Biochemist: The target is a bacterial dinitrogenase iron-molybdenum cofactor biosynthesis protein, or one domain of it: MKIAIPVVEDMLAPRFGHCTSFAFFDVDAEKKEVLARQDMPAPPHRPDYFPNWLAECGIRLVIASGMGKRALALLRQKQIAAIVGAEIGVPEHLVGAYLNGQVESGENLCDGCYTVKIKLPAKPQA

The starting binder is a nanobody: DVQLQESGGGLVQAGGSLRLSCAASGSLVSMIVVGWWRQAPGKEREFVARILNGGDIRLADSVKGRFTISIDSAENTLALQMNRLKPEDTAVYYCFAFRRRLYWGQGTQVTVSS

The two are predicted to dock like this:
């Protein structure tokens, strides 16, 4: 399956619709393996087009920090799961945490949003 | 499991150059992502450079034109060439690699004096 992470400055974007690109991870969820990563420029359309575009790209899961209720509803209509309220972090760490079952609901940092929190180990460590 | 070990850190004067190396126990060219992050004391970690599997290179804006990232496939090492160093480049530099999970090195200190 494919996972999308909205990105700004190579980190998880604070808001789903305010990103410069998406990191797409192709994963085998049963084997808990990442098969590939592809970086995609965010389309030039308004952010409310992102759920349809992500569906066309074959995305099945979005991991985000902030996300509005409209975006969540549109993702749900496209049968795309969403994890929201993730702490700002390295996209690879977020995908790894998801695959290892280290994801819990947390606080969504967007107006009118739901909360999700990923418990991540400290990084980088010395 | 992949083991990563950085080397080449040290003290250098502003305007100088330094080459970091990261030795890996597993094939670097087979990784989905390899790269470098850095962390200065009391600051958030900061992306420096990465290579995606397929050769797509990205550098942070703050280091573009000064830093170069490469893989030596014969030696199986990841290199970071750092030129025209500034005091704000002072940090612990971490090698990272990602395939099934994220692997980090122990870090190497780079100190740039004015």
């Amino acid at each position: 399956m494919k996972i999308a992470i909205p990105v700004v400055e190579d980190m998880l974007a604070p808001r789903f619709g305010h990103c410069t690109s998406f990191a797409f991870f192709d994963v085998d969820a049963e084997k808990k393996e990442v098969l590939a990563r592809q970086d995609m420029p965010a389309p030039p359309h308004r952010p409310d087009y992102f759920p349809n575009w992500l569906a066309e790209c074959g995305i099945r899961l979005v991991i985000a920090s902030g996300m509005g209720k409209r975006a969540l509803a549109l993702l749900r209509q496209k049968q795309i799961a969403a994890i929201v309220g993730a702490e700002i972090g390295v996209p690879e760490h977020l995908v790894g945490a998801y695959l290892n079952g280290q994801v819990e609901s947390g606080e969504n940092l967007c107006d009118g949003c739901y909360t999700v929190k990923i418990k991540l180990p400290a990084k980088p460590q010395a | 499991d992949v083991q990563l070990q950085e080397s080449g850190g040290g003290l250098v004067q502003a305007g100088g150059s330094l080459r970091l190396s990261c030795a890996a126990s597993g094939s670097l060219v087979s990784m989905i992502v390899v790269g470098w992050w850095r962390q200065a004391p009391g600051k958030e970690r900061e992306f420096v450079a990465r290579i995606l599997n397929g050769g797509d290179i990205r550098l942070a804006d703050s280091v573009k034109g000064r830093f170069t990232i490469s893989i030596d496939s014969a030696e199986n090492t990841l290199a970071l060439q750092m030129n025209r160093l500034k005091p704000e480049d002072t940090a612990v530099y971490y090698c990272f690699a990602f395939r099934r999970r994220l692997y980090w090195g122990q870090g190497t200190q780079v100190t740039v004096s004015s």

Where do they meet?

Structural biologist: The structures and outcomes here are all computed, not measured. Numbering is sequential along each chain, with no antibody scheme. The binder's CDR loops cover the target's strand around V34 to D39 and its helix residues E92 and H93. The binder's framework rests against target loop residues D10, M11, V90 and P124.

Biochemist: In the first round, if the binder took F96S and L102F, would binding suffer?

Structural biologist: Yes, predicted binding suffers. In CDR3, F96 grazes the target's E92 and L102 lies against its H93. The variant cannot be placed reliably, so neither change can be singled out. The starting design stays as the template, the best so far.

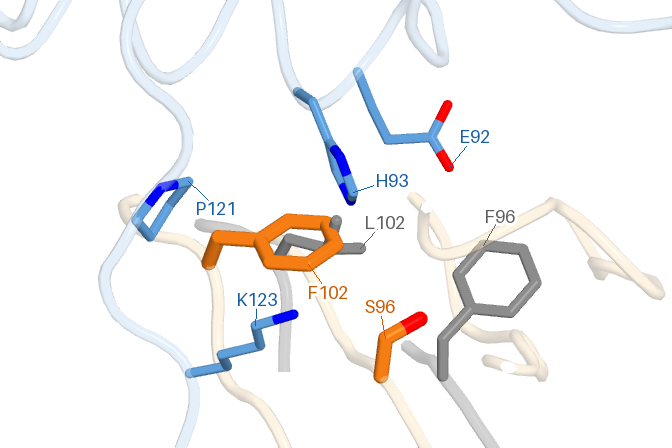
L102F and F96S, with old side chains gray, new ones orange, and target residues E92, H93, P121 and K123 blue. These views use one predicted model apiece and draw its polar contacts as dashes; the text goes by what most predictions agree on, which may be fewer bonds.

Biochemist: Is it true that R50I with R99D would leave binding unaffected?

Structural biologist: No, binding is expected to drop. R50 in CDR2 forms a salt bridge with target D39, while R99 in CDR3 brushes target V34. Isoleucine cannot keep that bridge, a plausible cost, though the new arrangement is uncertain.

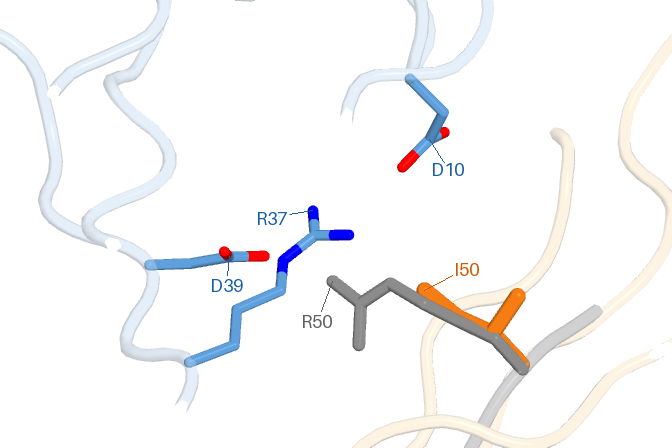
R50I laid onto the template's pose, near target D10, R37 and D39.

Biochemist: Do R58K and R101N strengthen or weaken the complex?

Structural biologist: They strengthen the modelled complex, and both enter the template. In CDR2, R58's salt bridge to target D10 gives way to a light touch from lysine. In CDR3, R101 has no steady partner, whereas asparagine just reaches target N100. These contacts don't explain the gain.

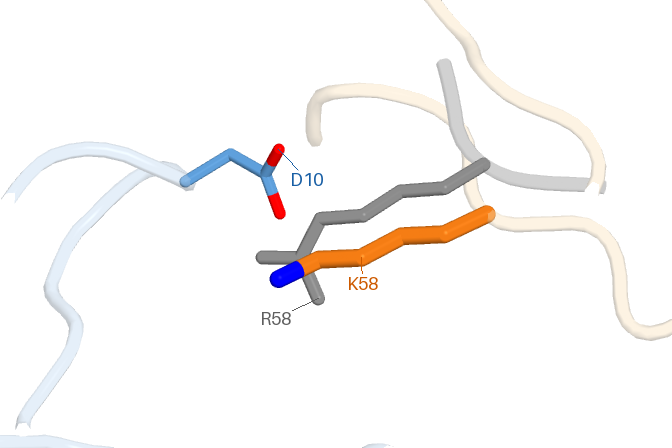
R58K beside target D10.

Biochemist: F98H plus R99I: good idea or bad idea for binding?

Structural biologist: Bad idea; predicted binding drops sharply. F98 in CDR3 nestles against target V34 and E92, while R99 only skims that valine. No dependable pose emerges, but the smaller, more polar histidine may fill phenylalanine's place poorly.

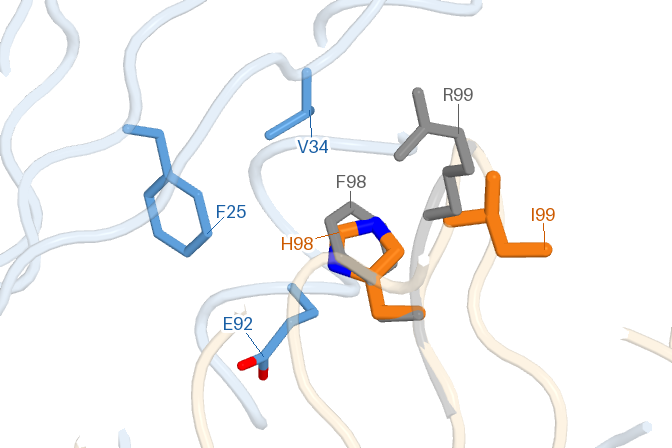
F98H and R99I laid onto the template's pose, with target F25, V34 and E92.

Biochemist: If L102N were made alone, would binding suffer?

Structural biologist: Yes, severely, in the prediction. The template's L102 only lightly touches target V90, E92 and H93, yet with asparagine the binder has no clear placement. A hydrophobic side chain here probably matters more than those faint contacts suggest.

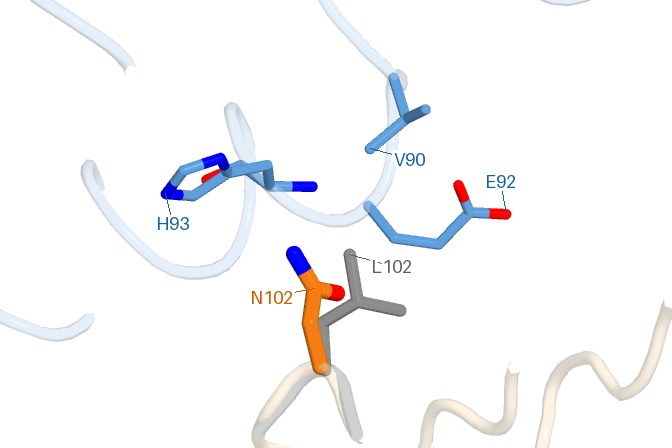
L102N laid onto the template's pose, near target V90, E92 and H93.

Biochemist: Would K58R with F98Y leave binding unaffected?

Structural biologist: No, computed binding falls. The restored arginine grazes target D39 as well as D10, and tyrosine keeps the ring against target V34 and E92. Binder L102 settles onto target H93, while binder R45 leaves target P124. The added hydroxyl may be unwelcome, but undoing the lysine could also be responsible.

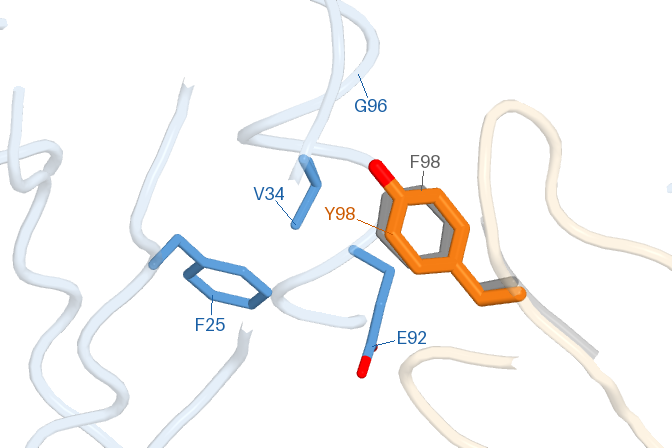
F98Y among target F25, V34, E92 and G96.

Biochemist: Do R50N and R100D strengthen or weaken the complex?

Structural biologist: They weaken it greatly in the model, leaving its geometry unresolved. Binder R50 pairs with target D39, and R100 in CDR3 pairs with target E33 while hydrogen bonding to the target's K31 backbone. Neither replacement can keep its salt bridge, and aspartate might repel E33.

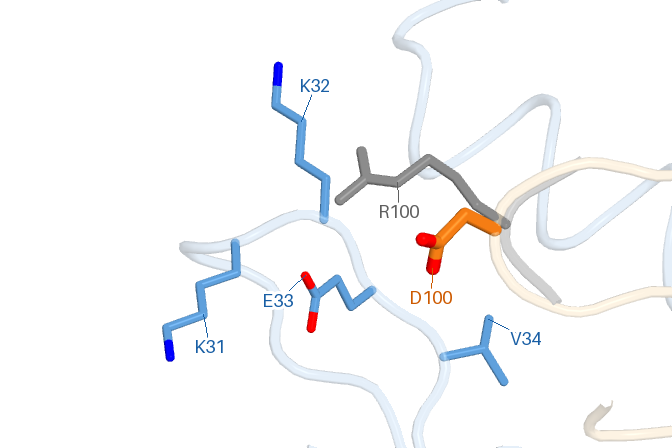
R100D laid onto the template's pose, beside target K31, K32, E33 and V34.

Biochemist: R50Y with F98Y: good idea or bad?

Structural biologist: Bad; expected binding falls steeply. Binder R50's bridge to target D39 cannot survive, and without a trustworthy pose, the fate of F98's packing on target V34 and E92 is unknown. F98Y fares less poorly alongside K58R, which hints that losing R50 adds to the damage.

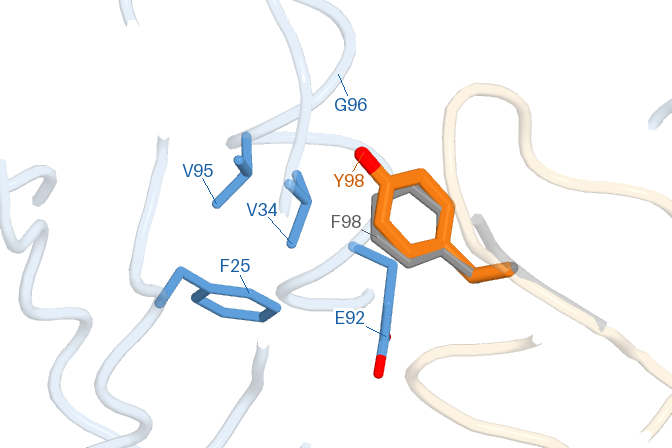
F98Y laid onto the template's pose, among target F25, V34, E92, V95 and G96.

Biochemist: If I57T were made, would binding suffer?

Structural biologist: No, it is predicted to hold steady. Neither side chain at this CDR2 position makes lasting contact with the target, which may be why a polar replacement is tolerated. The template keeps isoleucine.

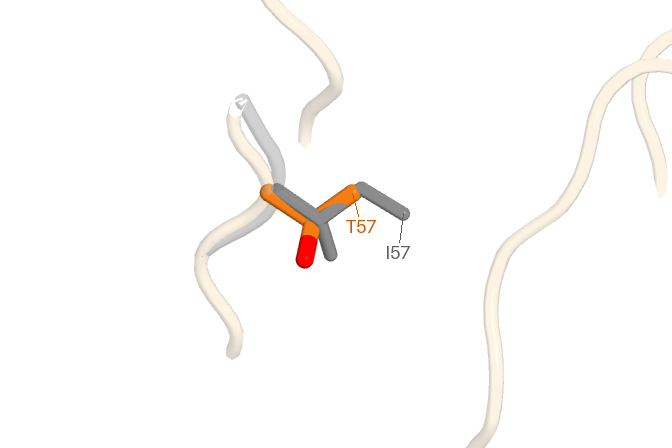
I57T, with no target residue close enough to draw.

Biochemist: Is it true that R100Q would leave binding unaffected?

Structural biologist: No, predicted binding rises greatly, and Q100 joins the template. Arginine's salt bridge to target E33 and bond to the K31 backbone disappear. Glutamine instead lies against E33 and hydrogen bonds to the target's V34 backbone. Binder F47 also meets target E9, though binder D61 comes near that like charge. A shorter, neutral side chain may suit a stretch where the target's E33 follows two lysines.

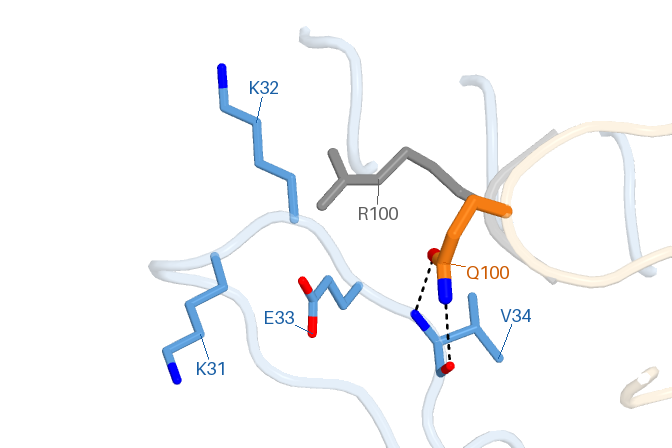
R100Q beside target K31, K32, E33 and V34.

Biochemist: Do V33T and L52M strengthen or weaken the complex?

Structural biologist: They strengthen it, as modelled, and both are carried forward. In CDR1, threonine keeps valine's packing on target E92, adds a hydrogen bond to it and reaches target R37. In CDR2, the longer methionine extends leucine's contact with target R37 to D39.

Elsewhere, binder R50 replaces I32 against target R37, binder N101 bonds to target N100, and binder L102 meets target V90. The approaches to target E9 vanish. Adding a hydroxyl while keeping valine's shape plausibly helps, but this round cannot separate the two changes.

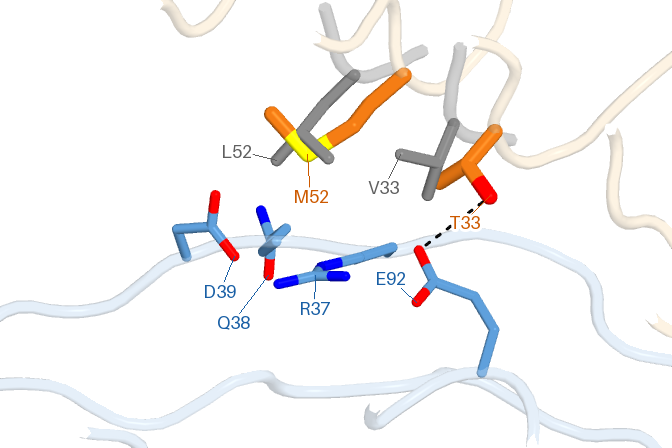
V33T and L52M with target R37, Q38, D39 and E92.

Biochemist: F96K and F98W: good idea or bad idea?

Structural biologist: Bad idea; computed affinity plunges. Lysine turns a glancing contact with target E92 into a salt bridge, and tryptophan adds target F25 and R37 to V34 and E92. However, binder I32 loses target V34, L35 and A36, moving to R37. Perhaps the larger ring displaces CDR1 from the strand, though the lysine may contribute too. New contacts can come at a neighbour's expense.

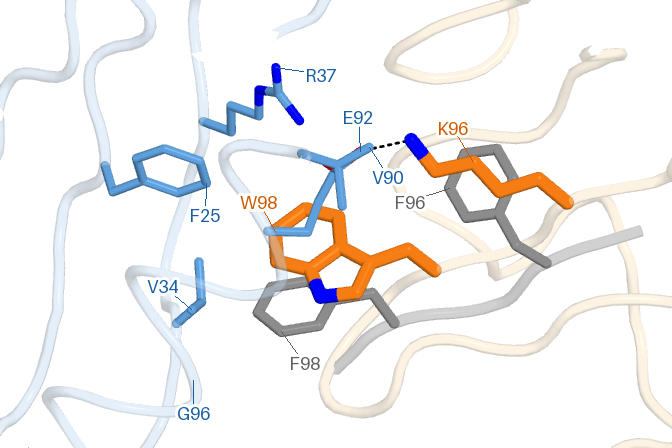
F98W and F96K among target F25, V34, R37, V90, E92 and G96.

Biochemist: If I32V and N101D were made, would binding suffer?

Structural biologist: No, modelled binding stays about level. In CDR1, valine keeps target V34 and A36 and trades L35 for R37. Aspartate preserves the hydrogen bond to target N100, and binder F98 gains target F25. The exchanges seem to balance, and the template is unchanged.

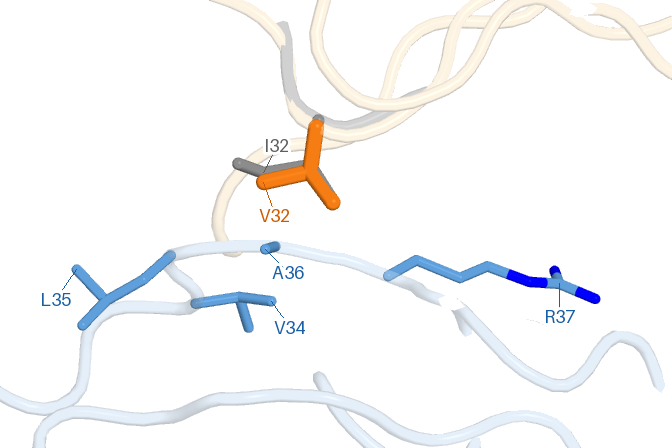
I32V against target V34, L35, A36 and R37.

Biochemist: Would I32L leave binding unaffected?

Structural biologist: No, a large drop is predicted. Leucine keeps target V34 and A36 but exchanges L35 for F25. Binder T33 and R50 stop packing against target R37, and binder M52 loses target D39. Isoleucine and valine both branch at the beta carbon, whereas leucine branches farther out, so shape may govern how these loops sit.

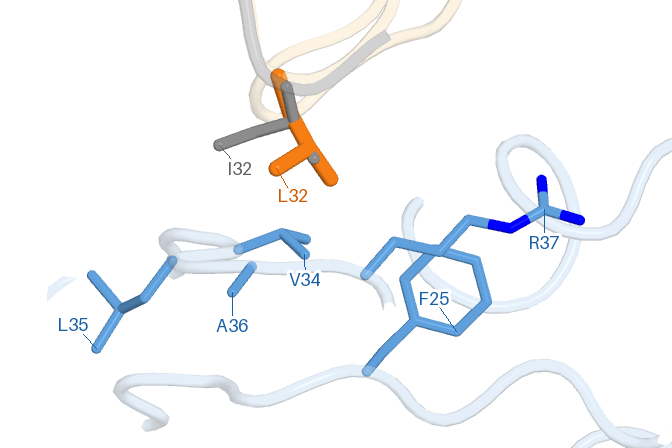
I32L with target F25, V34, L35, A36 and R37.

Biochemist: Does Q100I strengthen or weaken the complex?

Structural biologist: Neither, by prediction, so Q100 stays. In the current template, glutamine hydrogen bonds to the target's K32 backbone. Isoleucine rests on target E33 instead, and binder Y94 loses target P124. The backbone bond therefore looks dispensable, and being uncharged may be what counts.

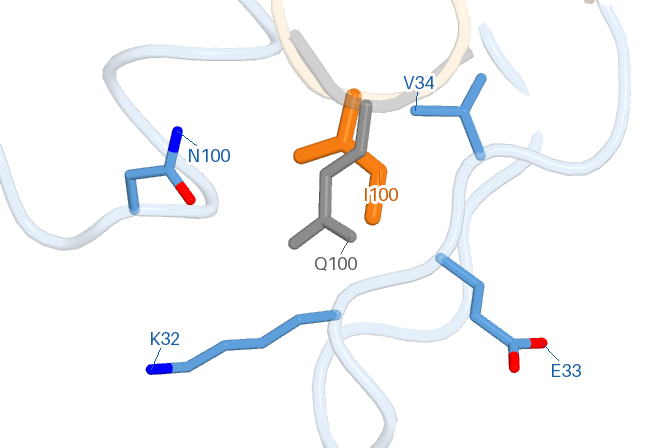
Q100I near target K32, E33, V34 and N100.

Biochemist: R50K with L102F: good idea or bad?

Structural biologist: Bad; expected binding drops. Lysine keeps the salt bridges that R50 now makes with target D10 and D39, but loses its packing on target R37. Phenylalanine adds target E92 to leucine's V90 and H93. Binder K58 gains a bridge to target D39, yet binder T33, Y94 and N101 lose their respective contacts with target R37, P124 and N100. Those scattered losses may outweigh the gains, and either change could cause them.

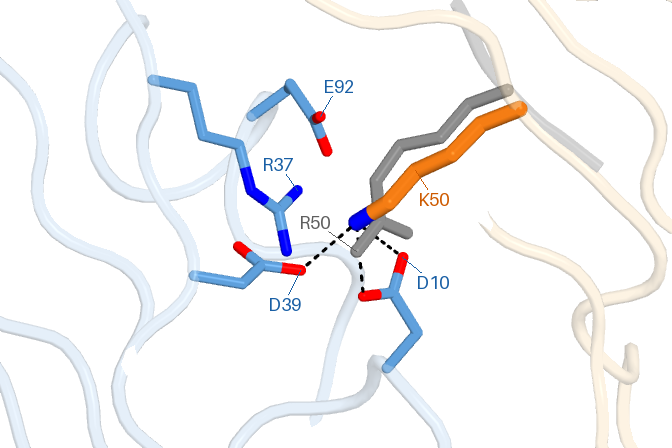
R50K among target D10, R37, D39 and E92.

Biochemist: Which design comes out best overall?

Structural biologist: The one carrying V33T, L52M, R58K, R100Q and R101N. Its interface is confidently modelled, and it is predicted to bind far better than the start: DVQLQESGGGLVQAGGSLRLSCAASGSLVSMITVGWWRQAPGKEREFVARIMNGGDIKLADSVKGRFTISIDSAENTLALQMNRLKPEDTAVYYCFAFRQNLYWGQGTQVTVSS

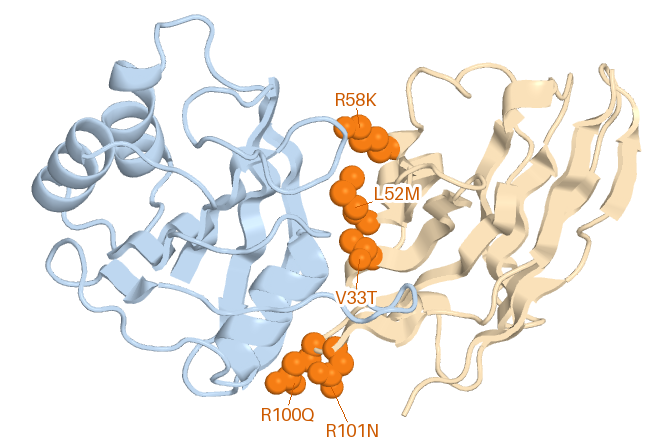
The whole final complex, target pale blue and binder pale orange, with side chains that differ from the start as orange spheres.

Biochemist: So what does this target want from a binder?

Structural biologist: The predictions favor closely fitted hydrophobic side chains: beta-branched I32 on the target's V34 to A36, F98 against its V34 and E92, and L102 against its V90 and H93. They also favor keeping R50 beside target D10 and D39. The evidence for binder positions 50 and 98 is less direct, since it comes only from paired changes.

Around these, they favor an uncharged residue at binder position 100, T33 with M52 near target R37, and K58 with N101, which in the final model bond to target D10 and N100. The binder's framework residues W37, R45, F47, Y94 and W104 cover the target's loops, but their importance is untested.

They argue against leucine at binder position 32, asparagine at 102 and, more tentatively, other rings at 98 or an acid at 100. Above all, they favor preserving the packing along the target's strand over adding bulk or another salt bridge.